# A minibinder for a bacterial nucleoside diphosphate kinase

The target was a bacterial nucleoside diphosphate kinase.

Target sequence: MEYTYIVVKPNADERAERIIEELPCKVEKVALHVSLPREFWESFYVVHRGKSFYEELLDFMSSGNTSHFIGYGDGVIKKVRKAIGATDPSKAEPGTIRAKYGRSITENAIHASDSPSSAHFELSVGLTGLLQYGYIDLKRFMELKERFLGGEEVKHA

Starting binder: MISRNEKVENVEELKELIKEAFANGEVAVFAKLPGGIMAIITRYGDRVFLEVFSPDEEEAKEVKKELKEFLKELLKERQ

The two are predicted to dock like this:
């Protein structure tokens, strides 16, 4: 089953549920209005390490609340990316999430995974961090992991 | 009682952390290793689960393989 990891960013978090209703997919709510430390975002955005905007992005993401979701369904990664619009809100097509709710290239309202491998990594980091910081419990973590990530049970011979 | 979250310098330190956690009845171990590698070991009932992930998928595979063998041996000792 194709899925994408979705984060409503601090500049738009108070509107998270409205924003999610505009997305063209089924959505599983993971955590609403949670505060995660800079260390979490360092792991989540590790692919951007060394880029000129990396430190600003981490400061922004840890500056306020975020809301976390899993979008799922056929072609969901591409559908959601099209719906959220260009990274720079000033260049996002009218009607997209970023055109409506984005303020700048850094404060651009919403994150969504851009590939199946990114979705897998980001969901793994996201669920792990939400469990680690107490925003979801072990039962919920295992439900989401089994449904979307799968996982390897270790068995003795 | 529930979980622990620690930075460890290598897989051997993580193995020792897992032994301690299991002995204390903890259900989740979160670990950060050098190179951005992260591991989570969870217990759910009598079942044990392992996830290892990092930006370097080959390094994550090697760590996962080593931890998987360790966990198999640890589970045998419980009989």
């Amino acid at each position: 089953m194709e899925y994408t990891y979705i984060v409503v960013k601090p500049n738009a978090d108070e509107r998270a549920e409205r924003i999610i209703e505009e997305l063209p997919c089924k959505v599983e709510k993971v955590a609403l209005h949670v505060s995660l430390p800079r260390e979490f975002w360092e792991s989540f955005y590790v692919v951007h390490r060394g880029k000129s905007f990396y430190e600003e992005l981490l400061d922004f993401m840890s500056s306020g609340n975020t809301s976390h979701f899993i979008g799922y369904g056929d072609g969901v990664i591409k559908k959601v990316r099209k719906a959220i619009g260009a990274t720079d809100p000033s260049k996002a097509e009218p009607g997209t999430i970023r055109a409506k709710y984005g303020r700048s290239i850094t404060e651009n309202a919403i994150h969504a995974s851009d590939s199946p491998s990114s979705a897998h990594f980001e969901l793994s980091v996201g669920l792990t961090g939400l469990l680690q910081y107490g925003y979801i419990d072990l039962k919920r973590f295992m439900e989401l992991k089994e449904r979307f990530l799968g996982g390897e049970e270790v068995k003795h011979a | 009682m529930i979980s622990r979250n620690e930075k460890v310098e290598n897989v051997e330190e993580l193995k020792e952390l897992i032994k301690e956690a299991f002995a204390n009845g903890e259900v989740a171990v979160f670990a950060k290793l050098p190179g951005g590698i992260m591991a989570i070991i969870t217990r759910y009932g009598d079942r044990v689960f392992l996830e290892v992930f990092s930006p370097d998928e080959e390094e994550a595979k090697e760590v996962k393989k080593e931890l998987k063998e360790f966990l198999k041996e640890l589970l045998k000792e419980r009989q």

Every structure here, and every gain, loss or tie in binding, was estimated by computation rather than measured.

## The first and fourth strands

The first mutant changed Ser3 to Gly in the binder's first strand, where the serine had no lasting contact with the target. Against the starting design, this was predicted to make a better binder, and it became the baseline. Glycine made no firm contact either, but neighbouring Ile2 reached the target's Leu131, while binder Val27 lost target Leu138. Removing the side chain may have let the strand settle closer.

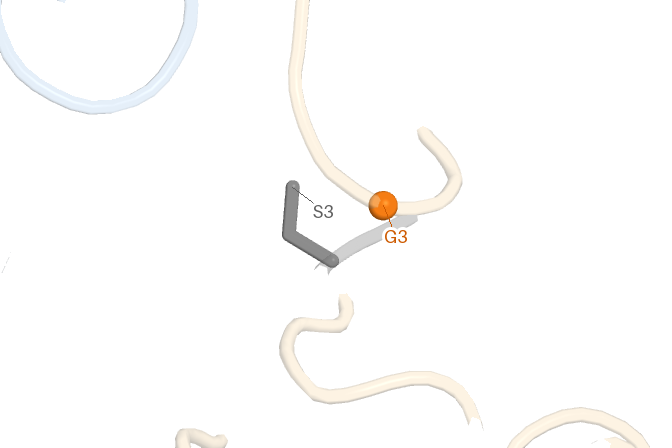
Ser3 to Gly, with no target residue near enough to draw; in the close-ups, old side chains are gray, new ones orange and target residues blue. Here and below, any dashes link polar atoms that lie close in one sampled model; only those that persist from model to model count as bonds in the text.

Next came Arg47 to Met, on the fourth strand. The arginine formed a salt bridge with Glu153 in the target's C-terminal tail. Predicted binding went down. Methionine lay against target Lys155 instead, and the binder shifted. An uncharged side chain cannot pair with glutamate, which probably explains the loss.

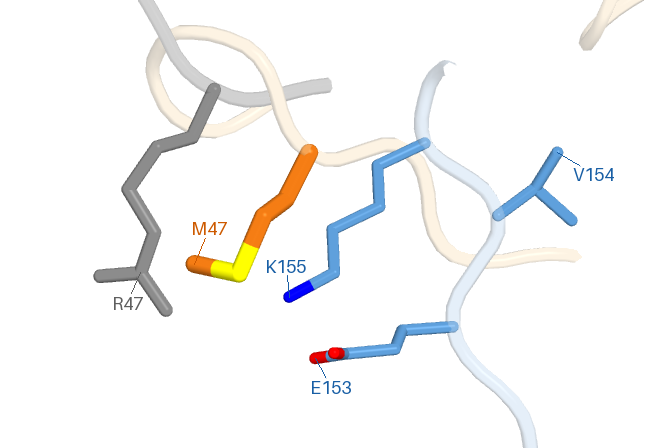
Arg47 to Met, beside target Glu153, Val154 and Lys155.

Back on the first strand, Asn5 to Ile replaced a polar side chain that rested against target Gln132. Per the model, this probably enhanced recognition of the target by a wide margin, and the mutant became the baseline. Ile5 met target Phe40 and Thr128, and the binder moved, bringing its Ala28 onto target Phe141 and its Phe30 onto target Phe121 and Ser124. A branched hydrocarbon suits a strand and seems to have found a greasy patch that asparagine could not use.

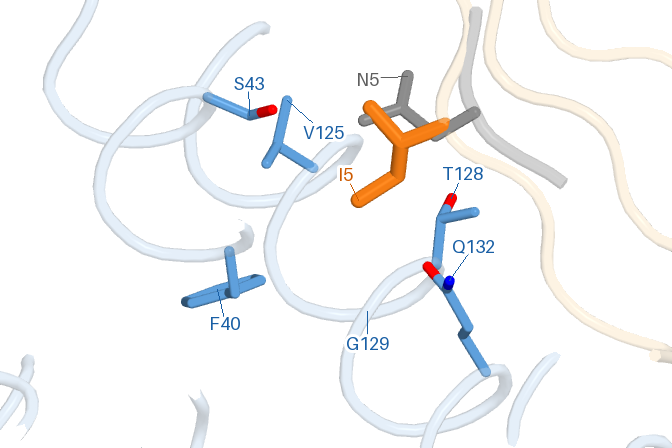
Asn5 to Ile, with the old binder laid onto the new pose, among target Phe40, Ser43, Val125, Thr128, Gly129 and Gln132.

## Contacts with His120 and the target's tail

Phe53 to Asn removed a ring on the binder's fourth strand that leaned on target His120. Against the baseline, predicted binding was essentially unchanged, and the change was not kept. Asparagine also reached His120, suggesting that this contact did not require a large aromatic group.

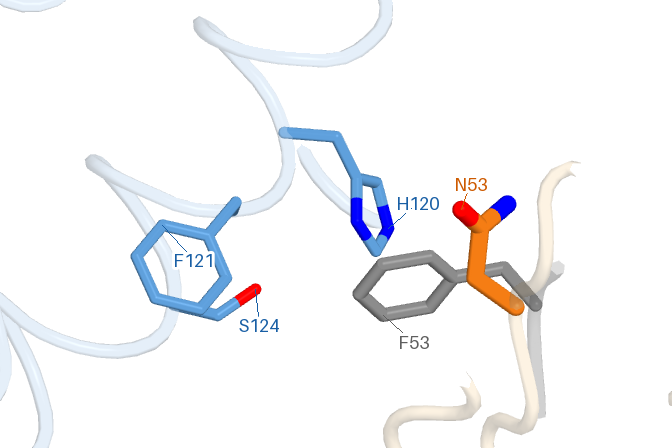
Phe53 to Asn, near target His120, Phe121 and Ser124.

Lys68 to Asn altered the binder's second helix, where the lysine touched target Val154 and formed a salt bridge with target Glu152. Computed binding stayed put, and so did the baseline. Asparagine only grazed Val154, though binder Val48 gained a contact with it. The salt bridge may have been dispensable because binder Lys64 could also pair with Glu152.

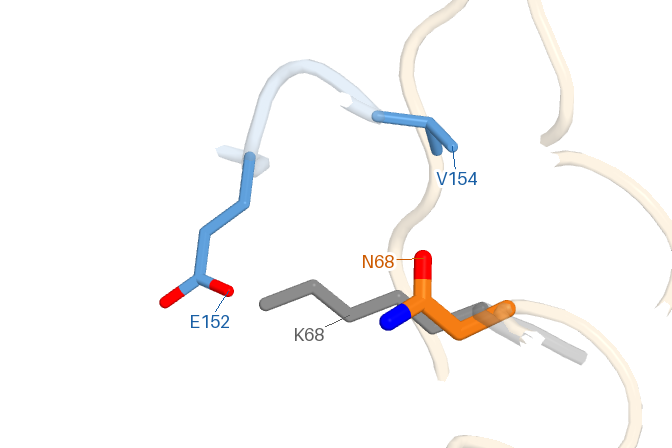
Lys68 to Asn, beside target Glu152 and Val154.

## The middle strands against the target's helices

Ala28 to Met lengthened a small side chain on the binder's second strand that sat against target Phe141. The model suggested that this greatly impaired recognition. Methionine kept Phe141 and added target Thr128 and Leu131, but binder Tyr44 lost target Lys139. Touching more residues did not help, perhaps because the longer chain wedged into a space that alanine already filled.

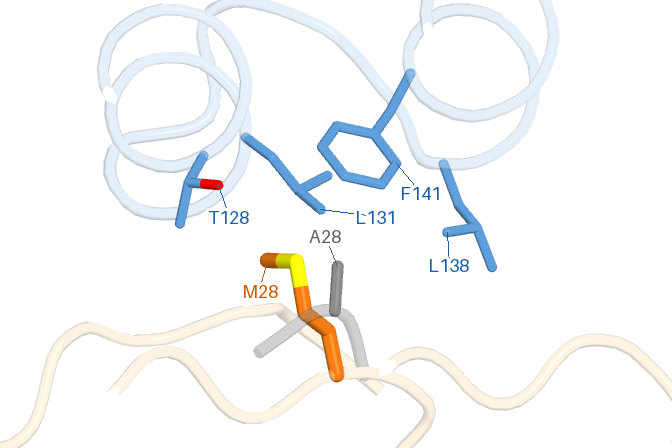
Ala28 to Met, among target Thr128, Leu131, Leu138 and Phe141.

On the same strand, Phe30 to His changed a ring that spanned target Phe121, Ser124, Val125 and Thr128. The predicted result was a binder about as good as the baseline, so phenylalanine stayed. Histidine kept only Val125, and binder Ala28 left target Phe141, but binder Lys32 gained a salt bridge with target Glu42. The new contacts may have offset those lost by the smaller, more polar ring.

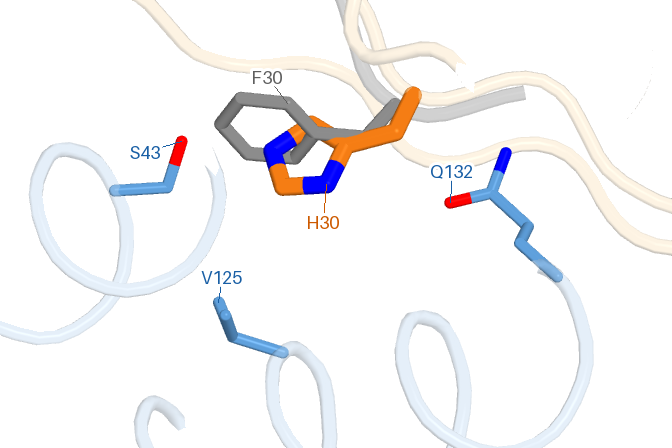
Phe30 to His, with the old binder laid onto the new pose, near target Ser43, Val125 and Gln132.

Met38 to Val shortened a third-strand residue that lay against target Phe121. Modelled binding went up, and this became the baseline. Valine kept that contact, while binder Ile5 gained target Val125 and binder Phe53 gained Phe121. Binder Glu51 traded target Gly151 for His120. A compact side chain that favors strands probably let the sheet fit more snugly against the target's helix.

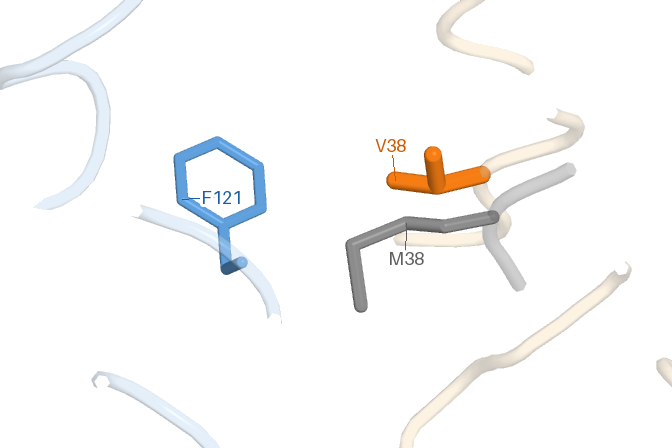
Met38 to Val, against target Phe121.

## The ends of the strands

Near the binder's N-terminus, Ile2 to Asn replaced a residue that by then only brushed target Leu131. Per the model, recognition probably remained intact, with no gain to carry forward. Asparagine rested against Leu131, and far away binder Lys76 picked up target His156. Position 2 seemed to have little need for a hydrophobic side chain.

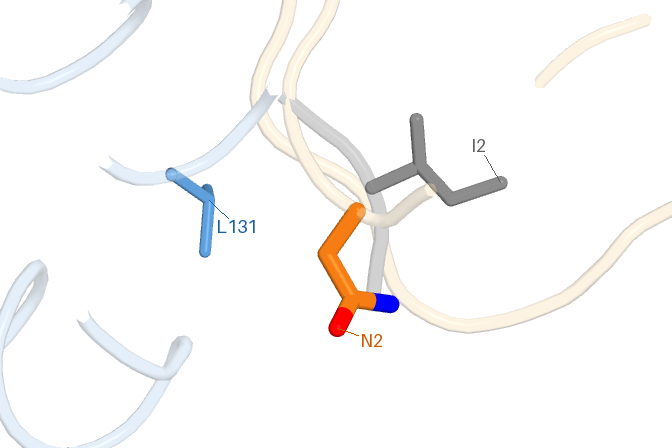
Ile2 to Asn, beside target Leu131.

Tyr44 to Asp changed a third-strand ring that covered target Leu138, Lys139 and Met142. Against the baseline, this was predicted to make a much poorer binder. Aspartate held no lasting contact, and binder Ile5 slipped from target Phe40 and Val125 toward Gln132. A short, charged group cannot cover leucine and methionine as a ring does, and losing that support apparently unsettled the wider interface.

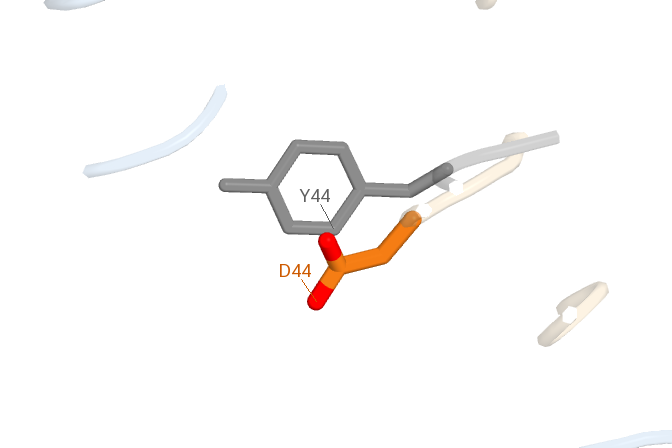
Tyr44 to Asp, with the old binder laid onto the new pose and no target residue near enough to draw.

## The helical face around Thr128

Ile5 to Gly removed the binder side chain that touched target Phe40, Val125 and Thr128. Predicted binding fell steeply. The model could no longer place the binder reliably, so there were no new contacts to interpret. Glycine offers nothing to fill that patch, and its flexibility may also have weakened the strand.

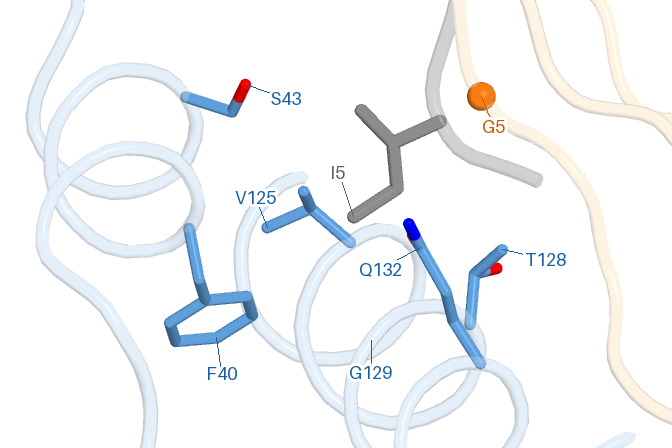
Ile5 to Gly, with the mutant laid onto the earlier pose, among target Phe40, Ser43, Val125, Thr128, Gly129 and Gln132.

Gly3 to Trp put the largest side chain where the binder just skimmed target Thr128, Leu131 and Gln132. According to the model, this probably impaired recognition severely. Again, no trustworthy binding arrangement emerged. With the backbone so near the target, there was likely no room for tryptophan.

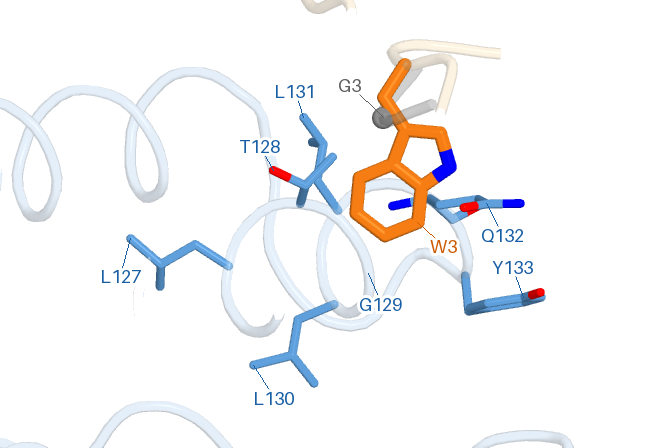
Gly3 to Trp, with the mutant laid onto the earlier pose, beside target residues Leu127 through Tyr133.

Phe30 to Tyr added a hydroxyl to the binder ring that lay across target Phe121, Ser124, Val125 and Thr128. This was predicted to leave a far poorer binder than the baseline. Tyrosine lost Phe121 while keeping the others, and binder Ile5 came away from target Phe40 and Val125. Since histidine had been tolerated on an earlier baseline, polarity alone is an unlikely cause. The ring's extra length may have been too much for the site.

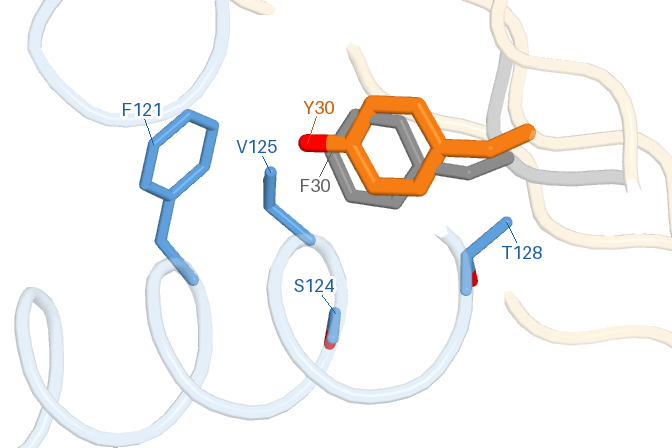
Phe30 to Tyr, against target Phe121, Ser124, Val125 and Thr128.

## The second helix beside the tail

Lys72 to Glu reversed a charge on the binder's second helix, at a spot only loosely in touch with target Val154, Lys155 and His156. Computed binding held about level, and the baseline was retained. Glutamate stayed just as peripheral, while binder Lys68 lost its contact with Val154 and binder Gln79 its hydrogen bond to His156. Position 72 was probably too exposed to solvent for its charge to matter much.

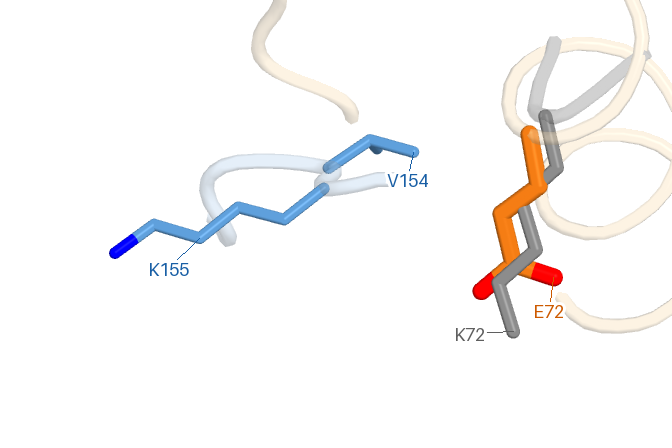
Lys72 to Glu, near target Val154 and Lys155.

## The first strand beside Gln132

Gly3 to Val placed a modest, branched side chain at the binder position that skimmed target Thr128, Leu131 and Gln132. Per the model, recognition probably suffered badly. Valine touched Leu131, but binder Ile5 lost target Phe40, Val125 and Thr128 and met Gln132 instead. Serine, tryptophan and valine had all fared worse than glycine, suggesting that a side chain here props the strand away from the target.

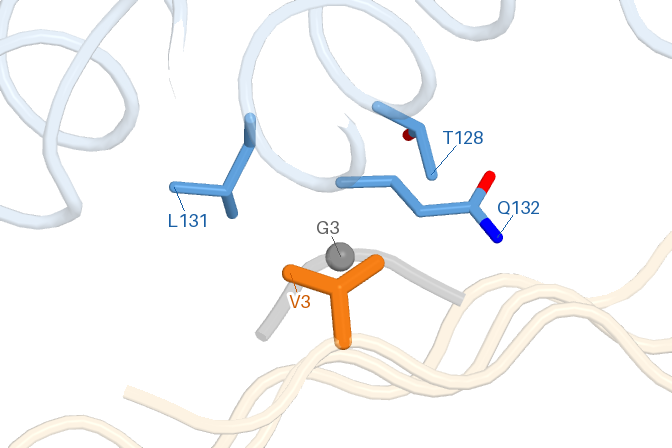
Gly3 to Val, beside target Thr128, Leu131 and Gln132.

Ile5 to Val trimmed a single carbon from the binder residue seated on target Phe40, Val125 and Thr128. Against the baseline, this was predicted to give a much poorer binder. Valine lost that patch and only grazed target Gln132, while binder Glu26 and Tyr44 lost target Leu138 and Lys139, respectively. Taken with asparagine and glycine, this suggests that the site needed both hydrophobic character and isoleucine's reach.

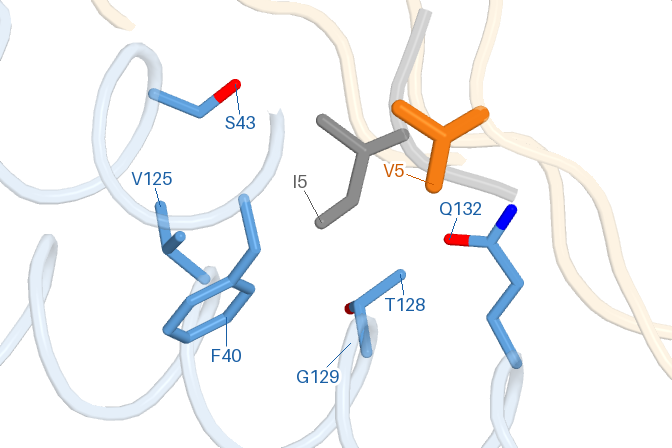
Ile5 to Val, among target Phe40, Ser43, Val125, Thr128, Gly129 and Gln132.

## The whole interface

The best design carried Ser3 to Gly, Asn5 to Ile and Met38 to Val. It was predicted to bind far better than the starting design, with a confidently modelled interface.

Final binder: MIGRIEKVENVEELKELIKEAFANGEVAVFAKLPGGIVAIITRYGDRVFLEVFSPDEEEAKEVKKELKEFLKELLKERQ

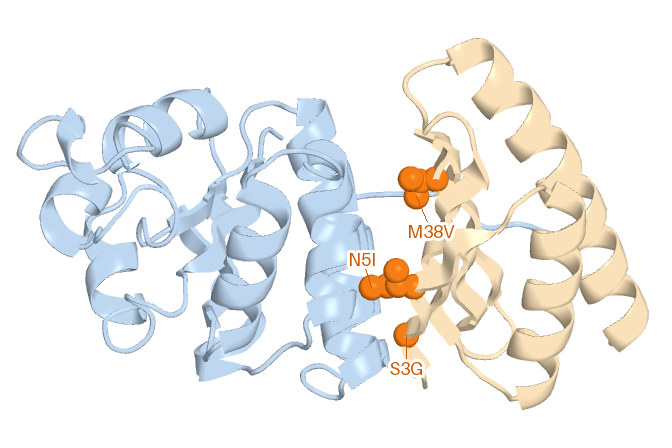
The final complex, with the target pale blue, the binder pale orange and the side chains that differ from the start shown as orange spheres.

For this target, the predictions favor a closely fitted, largely hydrophobic sheet laid against its helices. On the binder, that means isoleucine at position 5 to reach target Phe40, Val125 and Thr128, a compact valine at 38 against target Phe121, and a ring no longer than phenylalanine at 30. Binder Tyr44 should stay to cover target Leu138, Lys139 and Met142. Tight spots call for small residues: glycine at binder position 3 and alanine at 28.

Along the target's tail, the predictions favor keeping binder Arg47 paired with Glu153. Binder Val48 and Leu50 also made backbone hydrogen bonds to target Val154 and Glu152, though no mutant tested these. Binder positions 2, 53, 68 and 72 each tolerated the polar replacement tried. The changes to avoid, by these predictions, are added bulk at 3, 28 or 30, a shorter side chain at 5, a small acid in place of the ring at 44, and loss of the positive charge at 47.